Mutating an antibody Fv against archaeal ribosomal protein uL29

The starting design is an antibody Fv modelled against large ribosomal subunit protein uL29 from Archaea. Every structure and binding outcome here is a computational prediction, not a measurement.

Target: MKSKELAQLGKEDLAAKLKQAEIELIKINVQVATGTQIKNPGQIRNLKKTIARIKSLTDKEVSGQ

Starting design: VH: EVQLVESGGGLVQPGGSLRLSCAASGFTLSDSSIHWVRKAPGKGLEWVARIITSDGKRRYADSVKGRFTISADTSKNTAYLQMNSLRAEDTAVYYCSRIDYSSPLKLDYWGQGTLVTVSS VL: DIQMTQSPSSLSASVGDRVTITCRASQDIRNGLAWYQEKPGKAPKLLIYSASSLESGVPSRFSGSRSGTDFTLTISSLQPEDFATYYCQQGFGSRYTFGQGTKVEIK

The two are predicted to dock like this:
């Protein structure tokens, strides 16, 4: 999900999205570690991008924006 | 197939209590928030309450705060709305809907609604 | 709470007409707005999310747009099945709110 699309979410929905993305990444990393086939090879990269974008938005809000 | 089914509506006297259920299938509540929205006769849609199932955060409209309690039981894939101290103005069709945090945030699936009538 | 002021409250139109419904938010909500269609005895149906994104299965005659805190739902060529009540809903705040609705009636 792109930064523009994430920026339209309220704080509580954004936090829930972050938690969902982090849990999903953990599940996929376990699948890779056990040799289980993953459906979308770019999924890890997309999840990491989403997590970084949400954290960047949250840091701006904490710093007084 | 994603489905939400409301139940528990009925006729109740003012000051009474009722518990609504929202049974989900085709998705897990753990990745979602559940919202209750009501439509009173002759009035528009009113958002009532929401629970984010991952952390249990709850929000209520001012019109119901202190009287209604939203909850979720992920083991039964079901959310609930406990309605206490009911008033005539709570008469409405109550819908549940969801937001899936793995996709774009939207209230995309709705149940059929359950009717609550508060009358002497 | 973020107030959503929807206009008009009702309108009459003919099949084929272009229909425009507006909502104004009391504060900036970015693109955190959705449009719903409601018919008697039926659950609300999502039409537009994120101000301008068309929900899957919704006809392309429906479109949404934003200018600041002003949001518009447009039906480019009204069809018989489009006679219904329409609501905007903000999902940016900690508590969601709906506009009061617009009833679209046959002329």

H: and L: mark the antibody's heavy and light chains, each numbered sequentially rather than by an antibody scheme. Residues without a prefix belong to the target.

The Fv sits across two helices and the short loop joining them. H:Arg50 and H:Arg59 form salt bridges with Glu12, while H:Lys57 and H:Ile52 lie against it, the latter also reaching Ala16. H:Tyr101 hydrogen-bonds to Asp13 and stretches along the helix to Gln20, and L:Tyr96 also bonds to Asp13. H:Ser54 meets Lys19, L:Ser50 bonds to Gln8, and H:Leu105 and L:Phe92 cover Leu9.

Design 1. The mutation is L:Asn31 to Ser, at a CDR-L1 residue that only grazes Gln8. The design scores about level with the start, which remains the working design. Serine brushes Lys4, Ala7 and Gln8, so one loosely engaged polar side chain seems to substitute for another.

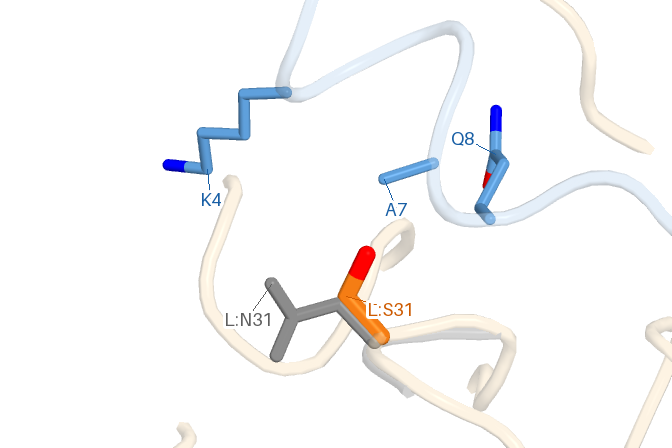
L:Asn31 to Ser near target Lys4, Ala7 and Gln8, with the old side chain gray, the new one orange and target residues blue. The close-ups each come from a single predicted structure, whose polar contacts are dashed; a bond that most other predictions lack is treated as absent in the text.

Design 2. L:Tyr96 to Asn replaces the CDR-L3 hydrogen bond partner of Asp13. This is predicted to diminish binding and is dropped. Asparagine makes no lasting target contact, and contacts with Gln8, Lys19 and Gln20 are lost elsewhere. It is probably too short to reach the carboxylate that the tyrosine hydroxyl engages.

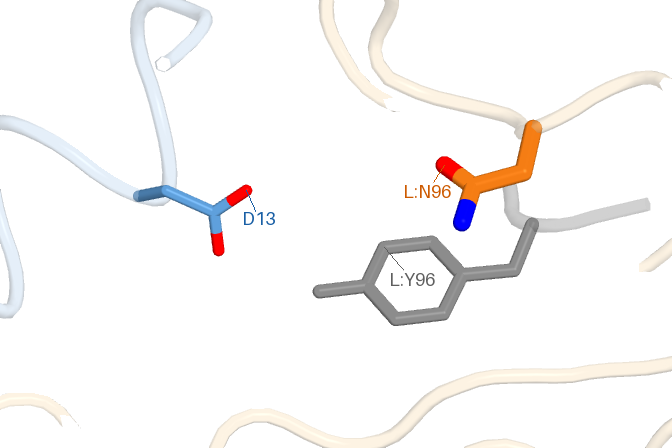
L:Tyr96 to Asn beside target Asp13.

Design 3. H:Ser103 to Gly removes a CDR-H3 side chain that skims Met1 and Lys17. The mutation is predicted to boost binding, giving a new working design. Glycine itself hardly meets Met1, but H:Leu105 now rests against that residue, and L:Arg30 and L:Asn31 bond to the backbone of Leu9 and Ala7. The bond from L:Ser50 to Gln8 is lost. Glycine's backbone freedom may let the loop settle differently.

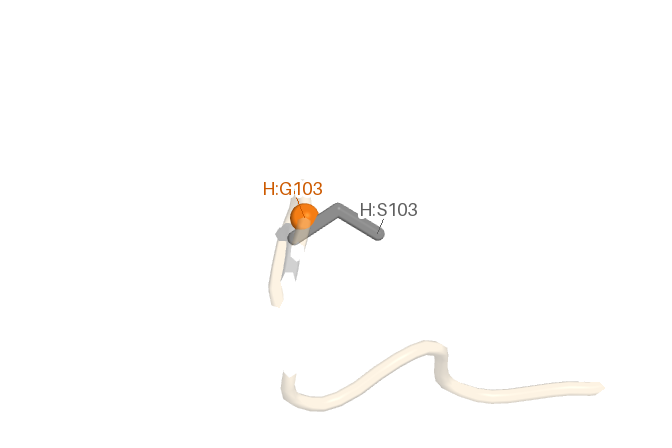
H:Ser103 to Gly, with no target residue close enough to be drawn.

Design 4. This design combines H:Asp31 to Ser, H:Leu105 to Val, L:Asn31 to Ser and L:Phe92 to Arg. Beforehand, the aspartate grazes Gln20, the leucine contacts Met1, Gln8 and Leu9, the asparagine meets Ala7 and Gln8, and the phenylalanine covers Leu9 and Gly10. The result is a better predicted binder, and all four mutations join the working design.

H:Val105 sits against Leu9 and Asp13, L:Arg92 bonds to the Ala7 backbone, and both serines touch only lightly. L:Arg30 trades its backbone bonds for contact with Gln8, L:Ser50 regains its bond, and the H:Gly103 backbone bonds to Lys17. The loops appear to reseat together, and this comparison cannot credit any one mutation.

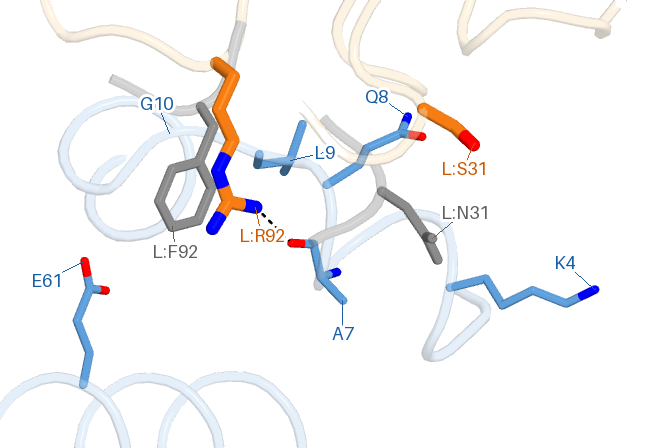
L:Phe92 to Arg and L:Asn31 to Ser, with target Ala7, Gln8, Leu9 and Gly10.

Design 5. The mutations are H:Ser31 to Asn, H:Ser102 to Pro, H:Gly103 to Arg and L:Ser94 to Arg. The heavy-chain serines lie loosely near Gln20, L:Ser94 skims Glu12, and the glycine bonds to Lys17. The design scores below the working design and is set aside. H:Asn31 leans on Gln20 and H:Arg103 keeps the backbone bond, but L:Arg94 forms no salt bridge. The contacts do not explain the decline, though adding proline and removing glycine could restrict CDR-H3.

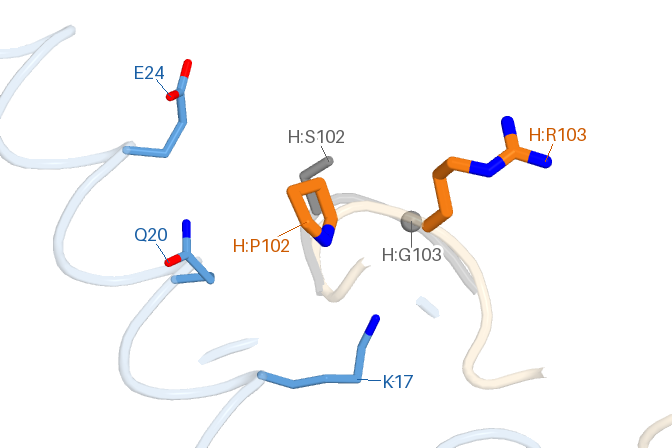
H:Gly103 to Arg and H:Ser102 to Pro, with target Lys17, Gln20 and Glu24.

Design 6. H:Ser31 to Asn returns with H:Ile52 to Tyr, H:Ser102 to Lys and H:Pro104 to Tyr. The isoleucine lies against Glu12 and Ala16, while the serines brush Gln20 and the proline brushes Met1 and Lys17. The set is predicted to destabilize the complex and is not kept. H:Asn31 and H:Lys102 engage Gln20, and H:Tyr104 reaches Met1 and Glu5. However, H:Tyr52 loses Glu12, and H:Ser54 loses its backbone bond to Lys19. The large ring may displace CDR-H2, though it is not tested alone.

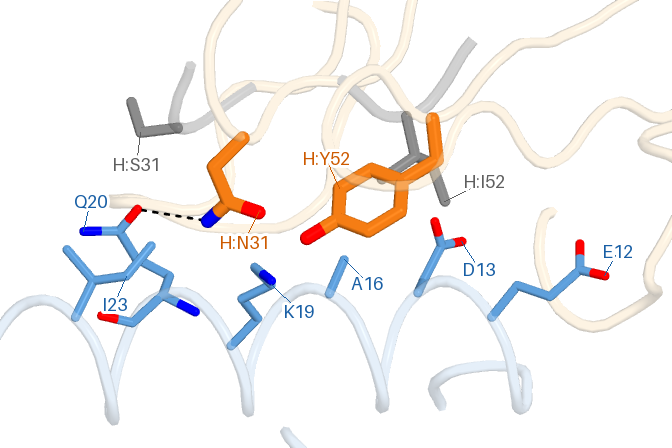
H:Ile52 to Tyr and H:Ser31 to Asn, with target Glu12, Ala16, Lys19 and Gln20.

Design 7. Here H:Ser54 to Tyr and H:Val105 to Asn alter residues contacting Lys19 and Leu9, respectively. L:Gly32 to Arg and L:Ser94 to Phe alter residues grazing Gln8 and Glu12. This is a far poorer predicted binder and is discarded. No reliable binding position emerges, so new contacts cannot be read. Crowding by three large side chains, or a polar amide beside Leu9, could be responsible.

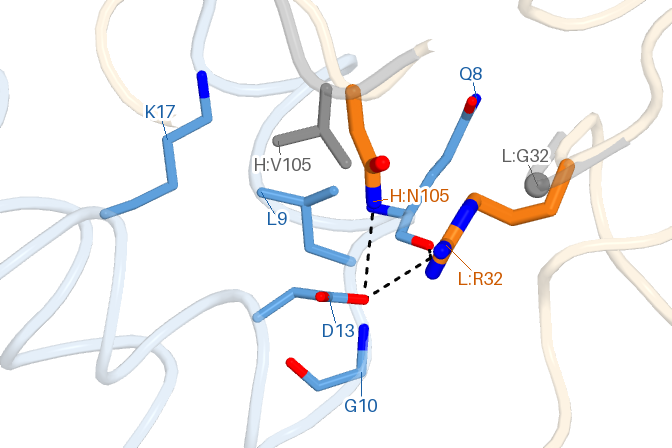
H:Val105 to Asn and L:Gly32 to Arg, with target Gln8, Leu9 and Asp13.

Design 8. L:Ser31 to Ala removes the hydroxyl from a residue just touching Gln8. Predicted binding is essentially unchanged, so serine stays. Alanine settles against Gln8, and L:Arg92 adds a bond to the Leu9 backbone. The hydroxyl appears dispensable.

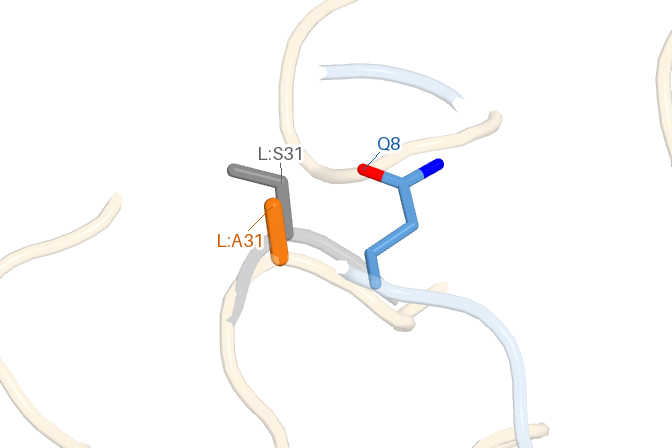
L:Ser31 to Ala beside target Gln8.

Design 9. H:Arg50 to Gln, H:Tyr101 to Val, H:Ser102 to Gly and L:Tyr96 to Asn come together. The arginine pairs with Glu12, both tyrosines bond to Asp13, and the serine skims Lys17, Gln20 and Glu24. Scoring far below the working design, the combination is dropped. The model cannot place this Fv with confidence. Removing partners of both acidic residues plausibly undermines the interface, although only L:Tyr96 to Asn has been tested alone.

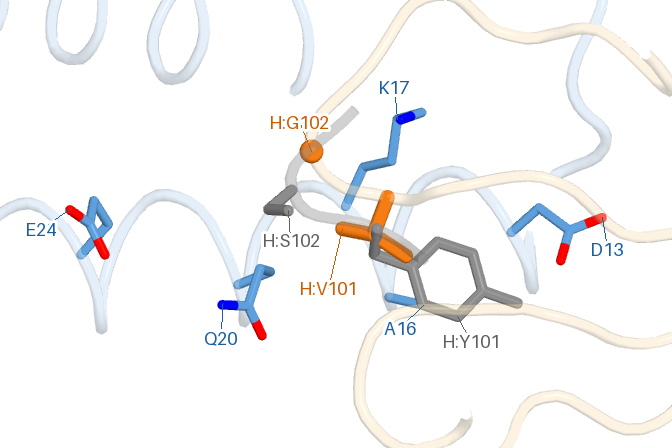
H:Tyr101 to Val and H:Ser102 to Gly, with target Asp13, Ala16, Lys17 and Gln20.

Design 10. The mutations are H:Arg50 to Gly, H:Ser54 to Thr, L:Ser31 to Leu and L:Gly32 to Ala. The old heavy-chain residues bond to Glu12 and Lys19, and the light-chain pair grazes Gln8. These changes are predicted to diminish binding and are not retained. Both new light-chain residues press against Gln8, and H:Arg59 gains a salt bridge with Asp13. Yet H:Gly50 has no stable contact, and H:Thr54 touches Lys19 without the backbone bond. Those losses may outweigh the gains.

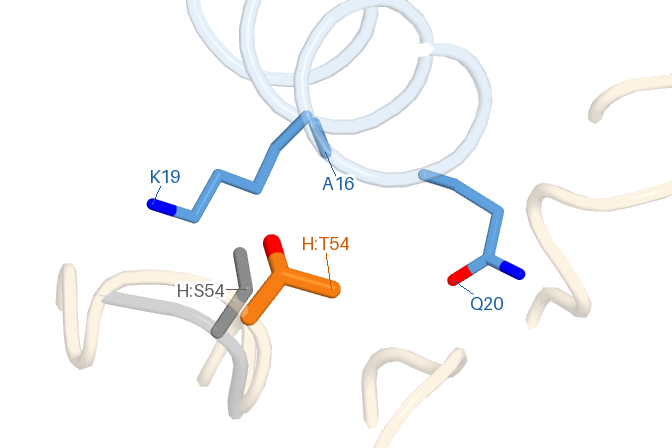
H:Ser54 to Thr, with target Ala16, Lys19 and Gln20.

Design 11. This design carries H:Thr28 to Ser, H:Asp55 to Thr, H:Lys57 to Thr and L:Gly91 to Tyr. The first two make no regular contact, the lysine lies against Glu12, and the glycine skims Gly10 and Asp13. It scores much like the working design, which stays. H:Thr57 still meets Glu12, suggesting that a charge is unnecessary there. L:Tyr91 bonds to Gln8 and covers Leu9, but H:Ser54 and H:Val105 lose some packing, so gains and losses may cancel.

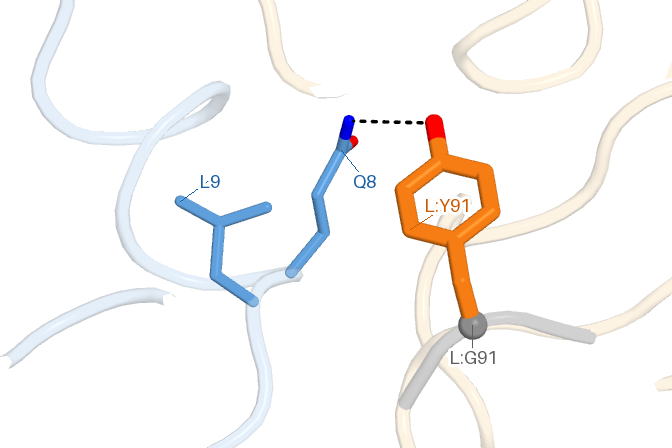
L:Gly91 to Tyr, with target Gln8 and Leu9.

Design 12. H:Ser102 to Asn lengthens a side chain that brushes Lys17, Gln20 and Glu24. The predicted stability of the complex hardly moves, and serine is retained. Asparagine bonds to Gln20 and rests against it and Glu24. An exposed hydrogen bond may gain little because it replaces bonds to water.

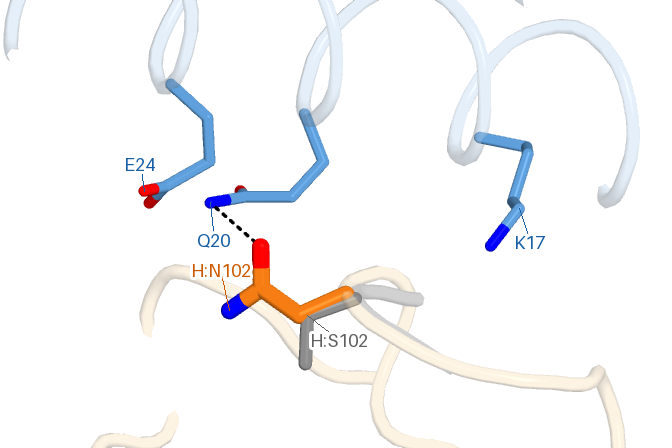
H:Ser102 to Asn, with target Lys17, Gln20 and Glu24.

Design 13. L:Arg92 to Thr replaces the side chain bonded to the Ala7 backbone. The result is a comparable predicted binder, leaving the working design unchanged. Threonine instead bonds to the Gln8 backbone and makes a main-chain bond with Gly10. This position seems able to engage the target backbone without a positive charge.

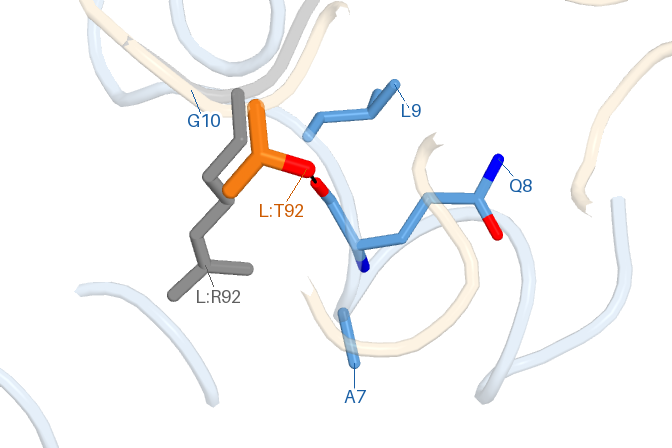
L:Arg92 to Thr, with target Ala7, Gln8, Leu9 and Gly10.

Design 14. H:Arg59 to Leu accompanies H:Tyr101 to Lys, H:Ser102 to Asp and H:Gly103 to Val. The arginine pairs with Glu12, the tyrosine spans Asp13 to Gln20, the serine is loosely engaged, and the glycine bonds to Lys17. The set is predicted to destabilize the complex severely and is rejected. H:Leu59 touches Glu12 but cannot pair with its charge, H:Lys101 keeps only the backbone bond to Lys17, and H:Val103 loses contact. CDR-H2 also slips from Ala16. Losing the aromatic ring and a salt bridge probably contributes, though neither is isolated.

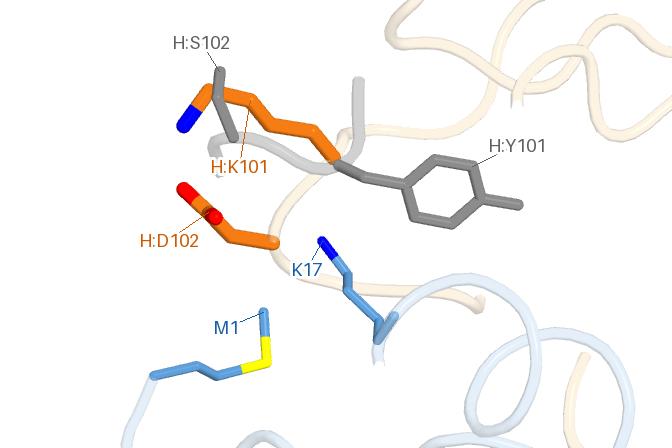
H:Tyr101 to Lys and H:Ser102 to Asp, with target Met1 and Lys17.

Design 15. H:Val105 to Leu restores the starting residue where valine contacts Leu9 and Asp13. The reversal scores below the working design, so valine stays. Leucine touches the same residues, leaving the difference unexplained by contacts. The shorter, beta-branched valine may simply fit better in this background.

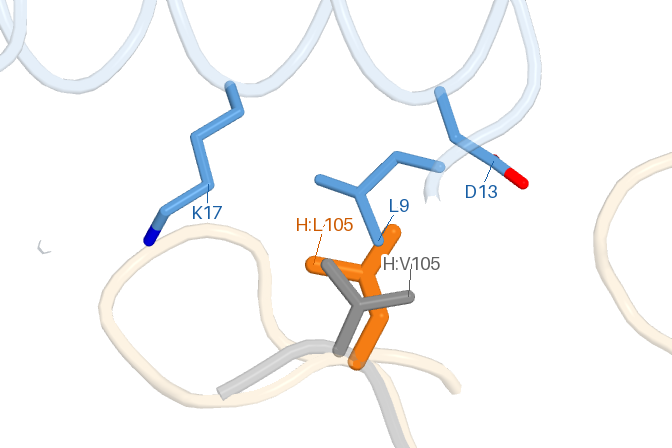
H:Val105 to Leu, with target Leu9, Asp13 and Lys17.

The best overall is design 4, which carries H:Asp31 to Ser, H:Ser103 to Gly, H:Leu105 to Val, L:Asn31 to Ser and L:Phe92 to Arg. It scores far above the start, although its modelled interface is only moderately confident.

Final design: VH: EVQLVESGGGLVQPGGSLRLSCAASGFTLSSSSIHWVRKAPGKGLEWVARIITSDGKRRYADSVKGRFTISADTSKNTAYLQMNSLRAEDTAVYYCSRIDYSGPVKLDYWGQGTLVTVSS VL: DIQMTQSPSSLSASVGDRVTITCRASQDIRSGLAWYQEKPGKAPKLLIYSASSLESGVPSRFSGSRSGTDFTLTISSLQPEDFATYYCQQGRGSRYTFGQGTKVEIK

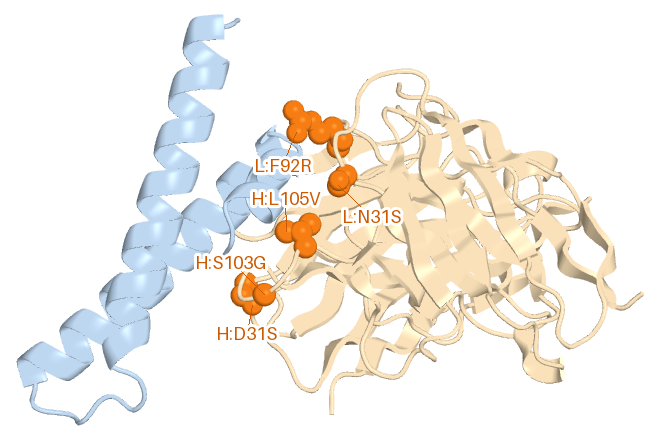
The final complex, with the target pale blue, the binder pale orange and side chains differing from the start as orange spheres.

Against this target, the predictions favor a binder built around the acidic pair Glu12 and Asp13. Arginines at H:50 and H:59 pair with Glu12, and tyrosines at H:101 and L:96 reach Asp13, with H:Tyr101 also covering the adjoining helix. The evidence is direct for L:Tyr96 and comes from combined mutations for the others. In CDR-H3, the predictions prefer glycine at H:103 and a compact hydrophobic valine at H:105, beside Leu9. H:Ile52 and H:Ser54 maintain contact with Ala16 and Lys19, while L:92 accepts either arginine or threonine against the target backbone.

The predictions argue against shortening the tyrosines, removing the arginines, or introducing several bulky residues at once. Extra contacts from L:31 to Gln8 or from H:102 to Gln20 bring no clear predicted gain, so they are a poor trade for any contact with the acidic pair.